# Fitting an antibody to an acidic face of a DUF2513 protein

This site on a bacterial DUF2513 domain-containing protein posed a problem of mixed chemistry. Carboxylates crowded its helices and loops, interspersed with a few basic residues, glycines and small hydrophobic patches, so an antibody Fv had to bury surface without stranding charges. All structures and effects on binding described here were computed, not measured.

Target: MQRDMDLCRKILQVIEGGNDRPHTIGVTDLGEDEAFNVTQETLNYHVKLLIQADLVNSSGTLVRGIPVVRGLTWKGHDFVESSRNQGLWEKAKQTVKEKTGGLTLELLSAALASVAKKALGIDD

Starting Fv: VH: QVQLQQSGPELVRPGVSVKISCKGSGYTFTDHYMHWVKQSHAESLEWIGVINPGDGTINYNQKFKDKATMTVDISSSTAYLELARLTSEDSAIYYCARGLGKTHIARYWGQGTLVTVSS VL: DIVMTQTPKFLLVSAGDKVTITCKASQSVNRQLTWYQQKPGQSPKLLIYYAPVRLTGVPDRFTGSGYGTDFTFTISTVQAEDLAVYFCQQIYDFPLTFGGGTKVEIK

Predicted structure:
């Protein structure tokens, strides 16, 4: 199963939106409502990856084999904020793909930081 | 595919009660919130309340607490809205709406039930 | 109750114009803000939730933004089929109140 960085970004945005009034176990239920346009298995896979990447807090409790999501980590908030602009997101993805041939959350985070520094007139 | 099918239009005299049905299909009825919404005219949506068919919890908008009663029949996957002692102010389109996942975001809407209260 | 003040109430625009609709909450609703479209004779349709999150299948010309009390909905290049009433709704606290709606008409 391939990692989908656009899906990762959307999942993080959904977790951010729900964090203030936590109906938090609903992230994986959203798959059947066409919110993410992916299979439940694909959605669960990406939620687990985001927990492993320390972007999403988990209680360690499982509901139907799926970790309970408690919100974003500090890194998760920084990632969502840095990726919020669609144009910068697309530039960061394009840059990482062109230079490395692949996309990872670490490379995208670095690319987004570099793009932000350039926009502010700060050297790489 | 998720569908919410509402009962047909009601034309009634003042003082009568009506009961509107909303049958859910294509999903597990007890896993999602059901909302009811009143539309008095094109630019007026009012939230009536929400029922959780899974545990029976109910939250009413206080404005409608003495007017509206929400119930469910789990065996038929049907939600009901009963409107008591109708007046002309109750003439509206009434919608049921199902939440997105376990949230209160209204993802799926019934076709609406027109209630007309004539003098 | 959280009061949602939606402006403007009415817009008459030409195809290709930018439409901007604002919702202001009487207290913070964080990102718990939803946008619906209701075309003539139809039920409301979910477009955007949690302030900026577009439901799958909703065209890119529809965008939302905001946090706290001030929220904006934009149609970047309005099309004839976008003739509708648009509503915001907060889902932060009961009762889950709607804005007063904005009727968008196309010349």
């Amino acid at each position: 199963m391939q990692r989908d960085m656009d899906l990762c970004r959307k999942i993080l945005q959904v977790i951010e939106g729900g964090n203030d009034r936590p109906h938090t176990i609903g992230v994986t239920d959203l798959g059947e409502d066409e919110a993410f346009n992916v299979t439940q298995e694909t959605l669960n896979y990406h939620v687990k990856l985001l927990i492993q990447a320390d972007l999403v807090n988990s209680s360690g409790t499982l509901v139907r084999g799926i970790p309970v999501v408690r919100g974003l980590t500090w890194k998760g908030h920084d990632f969502v904020e840095s990726s919020r602009n669609q144009g910068l997101w697309e530039k960061a993805k394009q840059t990482v793909k062109e230079k490395t041939g692949g996309l990872t959350l670490e490379l995208l985070s670095a690319a987004l930081a570099s793009v932000a520094k350039k926009a502010l007139g700060i050297d790489d | 595919q998720v569908q919410l099918q509402q009962s047909g239009p009601e034309l009634v005299r003042p003082g009568v009660s009506v009961k509107i049905s909303c049958k859910g299909s294509g999903y597990t009825f007890t896993d999602h919130y059901m909302h009811w919404v009143k539309q008095s005219h094109a630019e007026s949506l009012e939230w009536i309340g929400v029922i959780n068919p899974g545990d029976g919890t109910i939250n009413y908008n206080q404005k409608f607490k003495d007017k509206a009663t929400m119930t469910v029949d789990i065996s038929s996957s049907t939600a009901y809205l009963e409107l008591a002692r109708l007046t002309s102010e109750d003439s509206a389109i009434y919608y049921c709406a199902r939440g997105l996942g376990k949230t209160h975001i209204a993802r799926y809407w019934g076709q609406g039930t027109l209630v007309t209260v004539s003098s | 109750d959280i009061v949602m003040t939606q402006t403007p109430k009415f817009l008459l625009v030409s195809a290709g114009d930018k439409v901007t609709i604002t919702c202001k909450a009487s207290q913070s609703v964080n990102r718990q803000l939803t946008w619906y479209q209701q075309k003539p004779g139809q039920s409301p349709k979910l477009l955007i939730y949690y302030a900026p999150v577009r439901l799958t299948g909703v065209p890119d010309r529809f965008t939302g933004s905001g946090y706290g009390t001030d929220f904006t909905f934009t149609i970047s290049t309005v099309q004839a089929e976008d003739l509708a009433v648009y509503f915001c709704q907060q889902i932060y606290d009961f009762p889950l109140t709607f804005g007063g709606g904005t009727k968008v008409e196309i010349k």

Numbering runs sequentially along each chain. Antibody residues are labelled heavy-chain or light-chain, and all others belong to the target. Each step modified the best design so far, the parent.

## CDR-L2 and its neighbours on the target

Light-chain Thr56Trp was predicted to stabilize the complex and was kept. Threonine had hydrogen-bonded to Lys10 and the backbone of Glu34 and Ala35, and touched Asn37. The indole gave up those bonds and lay against Phe36 and Asn37, suggesting that burying surface repaid the loss.

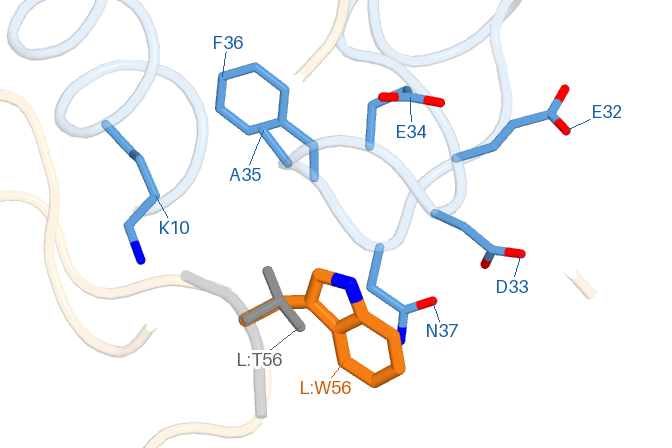
Light-chain Thr56Trp near Lys10 and Glu34 to Asn37, with the old side chain gray, the new one orange and target residues blue. Dashes in these pictures mark polar contacts in a single prediction; only those that persist from model to model count as bonds in the text.

With light-chain Pro52Glu and Trp56Ala, predicted affinity was higher again, and both were retained. Proline had made no lasting contact, whereas glutamate formed a salt bridge with Arg84, despite nearby Glu16. Alanine still touched Phe36 and Asn37, and added contact and a main-chain hydrogen bond with Ala35, while light-chain Val53 reached Val14. The large ring was apparently dispensable, though the two contributions could not be separated.

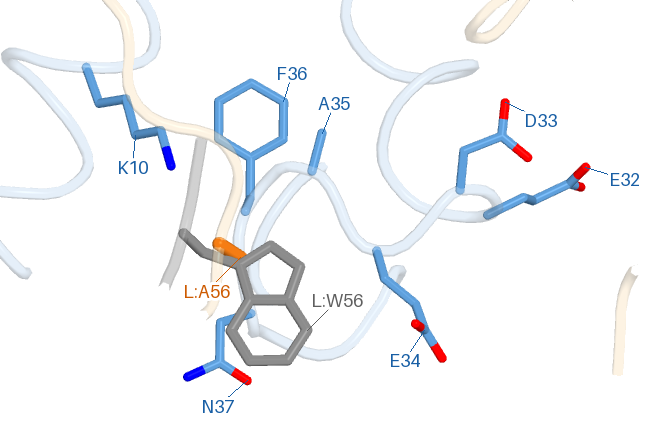
Light-chain Trp56Ala beside Ala35, Phe36 and Asn37.

## The loops around Val14, Arg21 and Asp33

Heavy-chain Lys102Arg with light-chain Gln32Asn was predicted to be strongly deleterious and was discarded. No reliable binding geometry emerged, leaving only the parent's contacts to interpret. The lysine had merely grazed Asp29, but the glutamine had hydrogen-bonded to Asp20 and the Gly17 backbone. Asparagine, one methylene shorter, may have failed to span them.

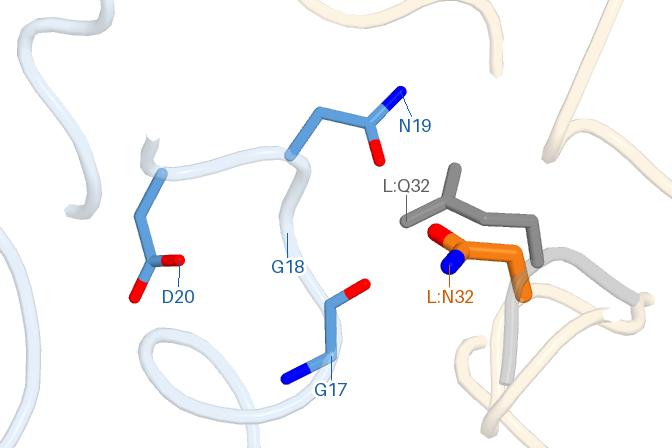
Light-chain Gln32Asn near Gly17 and Asp20.

Predicted affinity was far lower with light-chain Tyr49Asp and Tyr92His, so the parent stood. The tyrosines had covered Val14 and made a backbone hydrogen bond to Arg21, respectively. The variant could not be placed with confidence, but a carboxylate beside hydrophobic Val14 would plausibly be costly to desolvate.

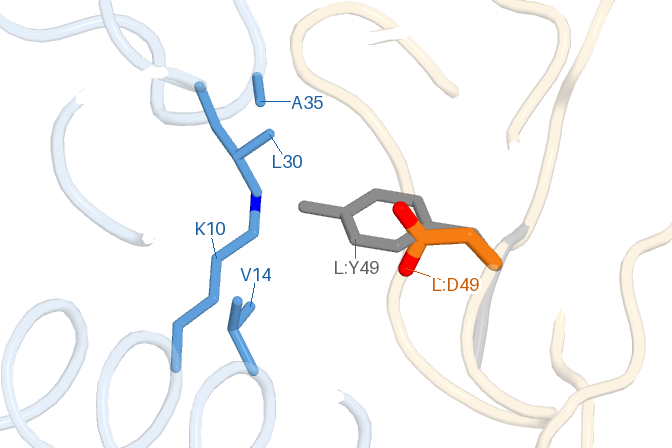
Light-chain Tyr49Asp near Val14, Leu30 and Ala35, laid onto the earlier design's pose.

Heavy-chain Gly99Tyr with light-chain Tyr50Trp was expected to reduce affinity sharply and was dropped. The glycine had sat at the edge of Asp33, and the tyrosine had rested on Val14, Gly17 and Gly18. Both substitutions added bulk, so crowding was a possible cause, although the modelled arrangement was too uncertain to show it.

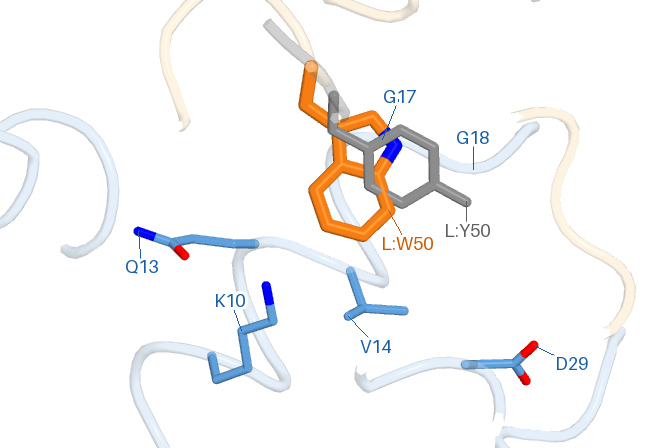
Light-chain Tyr50Trp near Val14, Gly17 and Gly18.

The combination of heavy-chain Tyr108Gln with light-chain Tyr50Thr and Arg54Gln was predicted to destabilize the complex severely and was set aside. It removed rings that had contacted Asp33 and the Val14 patch, and altered a residue whose backbone bonded to Lys10. With no dependable model, no single substitution could be blamed.

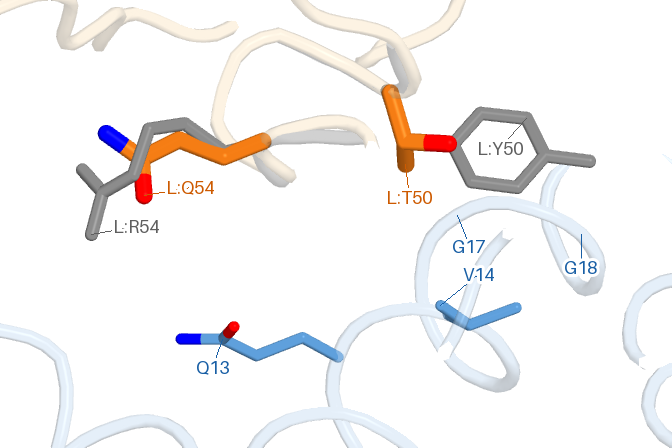
Light-chain Tyr50Thr and Arg54Gln near Gln13, Val14, Gly17 and Gly18, laid onto the earlier design's pose.

Light-chain Glu52Asn and Tyr92Leu gave much lower predicted affinity and were not kept. How this variant would sit remained unresolved. Neutral asparagine could not preserve the salt bridge to Arg84, while the tyrosine's bond to Arg21 had used its backbone, making the effect of leucine harder to judge.

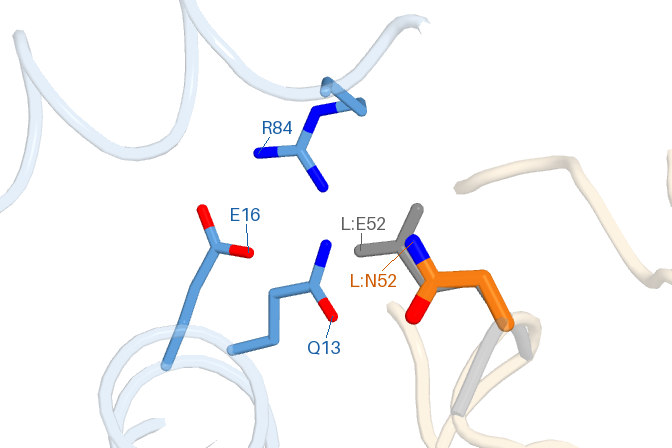
Light-chain Glu52Asn near Glu16 and Arg84, laid onto the earlier design's pose.

Light-chain Gln32Lys with Tyr49Leu was expected to enhance affinity, and this became the parent. Lysine kept glutamine's hydrogen bond to the Gly17 backbone and replaced the neutral bond to Asp20 with a salt bridge. Leucine lost tyrosine's contact with Val14 and found no steady replacement. The new charge pair was the likelier source of the gain, though it was not tested alone.

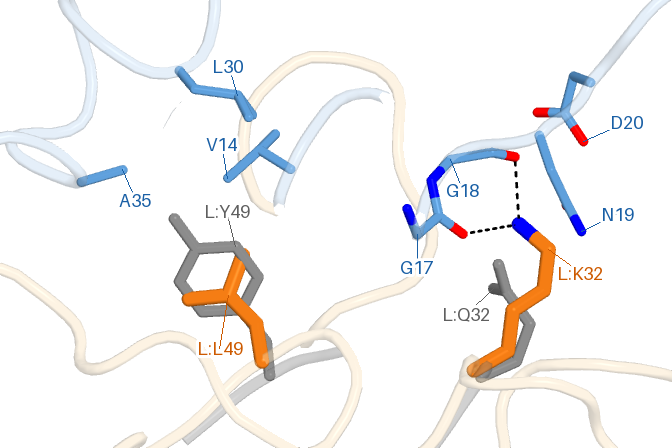
Light-chain Gln32Lys and Tyr49Leu near Val14, Gly17 and Asp20.

## CDR-H3 and the acidic stretch from Asp29 to Glu34

Heavy-chain Gly101Lys was predicted to be deleterious and was rejected. The backbone hydrogen bond to Asp33 survived and the new side chain touched Asp29, so the contacts did not explain the loss. The loop may have needed glycine's conformational freedom.

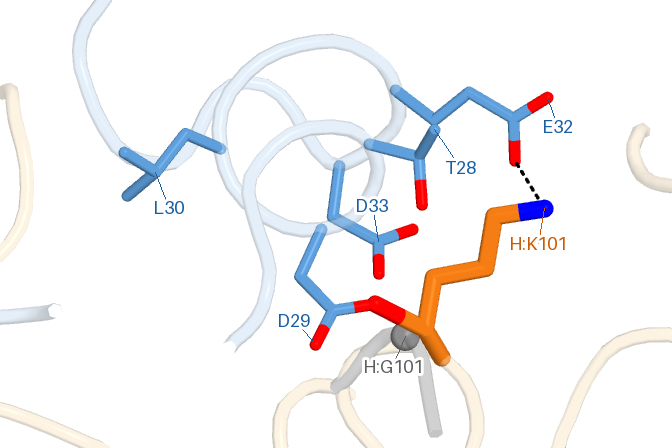
Heavy-chain Gly101Lys near Asp29 and Asp33.

Pairing heavy-chain Gly101Lys with His104Tyr also left predicted affinity lower than the unchanged parent's. Here lysine formed salt bridges with Asp29 and Glu32 and kept the Asp33 bond, but heavy-chain Arg107 lost its hydrogen bond to the Asp33 backbone. Neither histidine nor tyrosine engaged the target steadily. Complementary charge was evidently not enough.

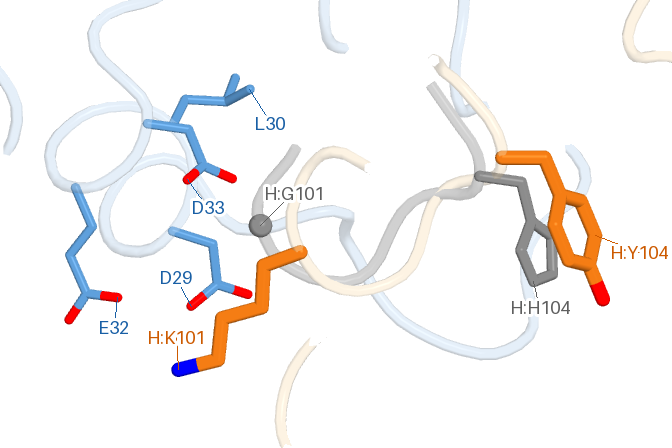
Heavy-chain Gly101Lys and His104Tyr, with Asp29, Glu32 and Asp33.

Heavy-chain Leu100Ile with Gly101Lys was predicted to destabilize the complex and was likewise discarded. Leucine had touched Leu30, Asp33 and Ala35, whereas β-branched isoleucine met Leu30 and Glu34. Lysine touched Asp29 but lost glycine's bond to Asp33. Heavy-chain Arg98 switched its salt bridge from Asp33 to Glu34, and heavy-chain Arg107 gained contacts there, suggesting a shift of the loop that did not compensate.

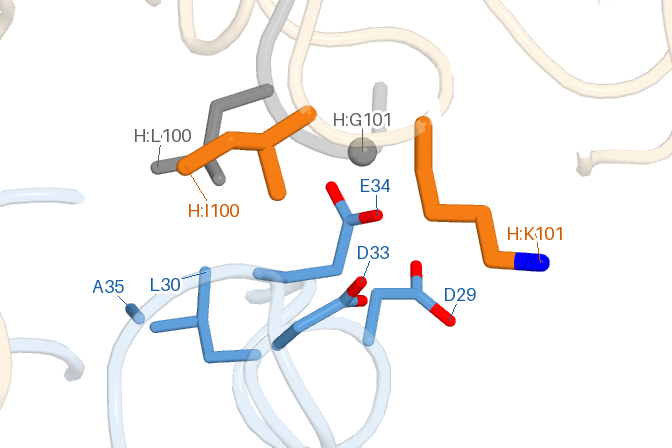
Heavy-chain Leu100Ile and Gly101Lys near Asp29, Leu30, Asp33 and Glu34.

## The Gly17 patch and the CDR3 loops

Light-chain Tyr50Ser alone was expected to reduce affinity greatly, and the parent remained. No trustworthy complex was obtained. Serine probably offered too little nonpolar surface to replace the ring over Val14, Gly17 and Gly18.

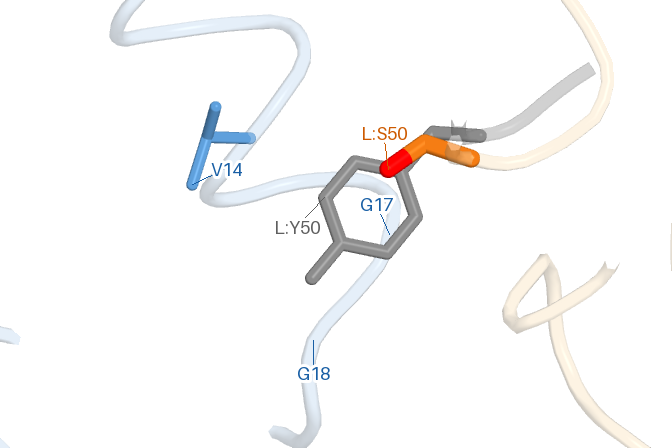
Light-chain Tyr50Ser beside Val14, Gly17 and Gly18.

For heavy-chain Gly99Pro with Arg107Glu, predicted affinity was far lower, and neither was retained. Arginine had bonded to the Asp33 backbone and paired with Glu34, so glutamate would likely face repulsion. Proline could also have strained a loop position that only skirted Asp33. The uncertain docking left both ideas unconfirmed.

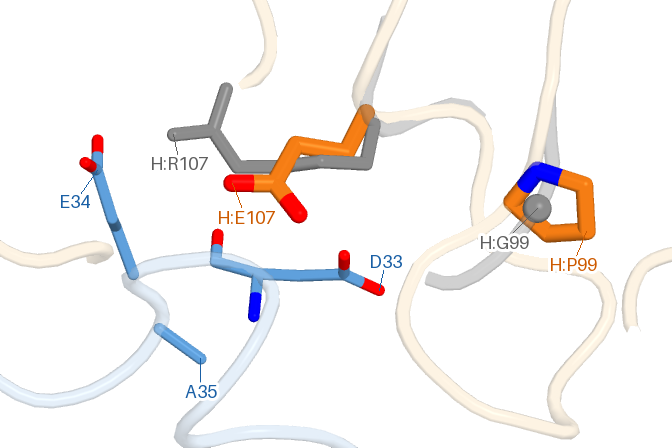
Heavy-chain Arg107Glu and Gly99Pro near Asp33 and Glu34, laid onto the earlier design's pose.

Heavy-chain His104Tyr with light-chain Tyr50Thr and Asp93Ser was predicted to be beneficial, and all three were kept. The new tyrosine now contacted His23, which serine also brushed, where neither predecessor had held a contact. Removing aspartate may also have eased the approach to an acidic face. Threonine retained only Gly17 from the old ring's footprint, and light-chain Lys32 lost its Gly17 bond. However, light-chain Arg31 reached Gly17, heavy-chain Thr103 met Asp29, and heavy-chain Ile105 met Ile25. Both His104Tyr and Tyr50Thr had appeared in unfavorable combinations, so their value seemed to depend on context.

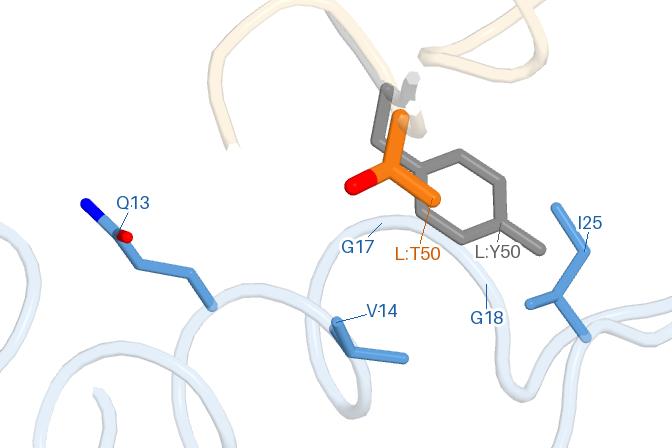
Light-chain Tyr50Thr near Val14, Gly17, Gly18 and Ile25.

## The assembled interface

That design was the best overall, with a confidently modelled interface and much higher predicted affinity than the start. It carried heavy-chain His104Tyr and light-chain Gln32Lys, Tyr49Leu, Tyr50Thr, Pro52Glu, Thr56Ala and Asp93Ser.

Final Fv: VH: QVQLQQSGPELVRPGVSVKISCKGSGYTFTDHYMHWVKQSHAESLEWIGVINPGDGTINYNQKFKDKATMTVDISSSTAYLELARLTSEDSAIYYCARGLGKTYIARYWGQGTLVTVSS VL: DIVMTQTPKFLLVSAGDKVTITCKASQSVNRKLTWYQQKPGQSPKLLILTAEVRLAGVPDRFTGSGYGTDFTFTISTVQAEDLAVYFCQQIYSFPLTFGGGTKVEIK

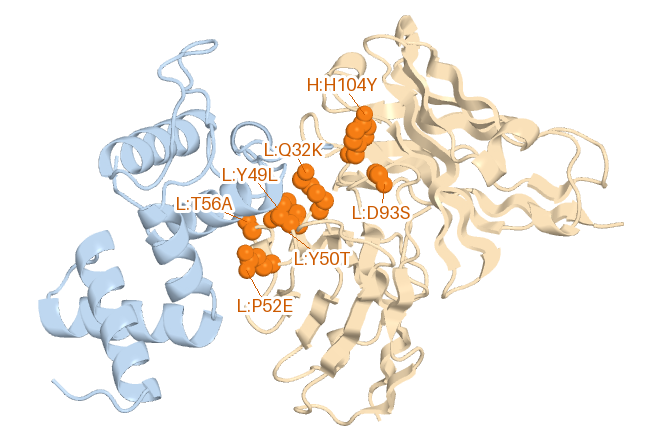
The final complex, target pale blue and antibody pale orange, with side chains that differ from the start as orange spheres.

The predictions favored charges with specific partners: light-chain Lys32 for Asp20, light-chain Arg31 for Glu16, light-chain Glu52 for Arg84 and heavy-chain Arg98 for Glu34. Heavy-chain Gly101, Arg107 and Tyr108 anchored CDR-H3 through hydrogen bonds at Asp33 and Glu34. Compact light-chain Val53 and Ala56 suited Val14 and the Ala35 to Asn37 loop, while heavy-chain Tyr104 and Ile105 supplied aromatic and aliphatic cover for His23 and Ile25. Light-chain position 50 accepted tyrosine or, in suitable company, threonine over Gly17.

The clearest substitutions to avoid, by these predictions, were serine at light-chain 50 and lysine at heavy-chain 101. Combinations also fared badly when they replaced heavy-chain Gly99 or light-chain Tyr92, shortened light-chain 32, neutralized light-chain 52, or put a carboxylate at light-chain 49 or heavy-chain 107.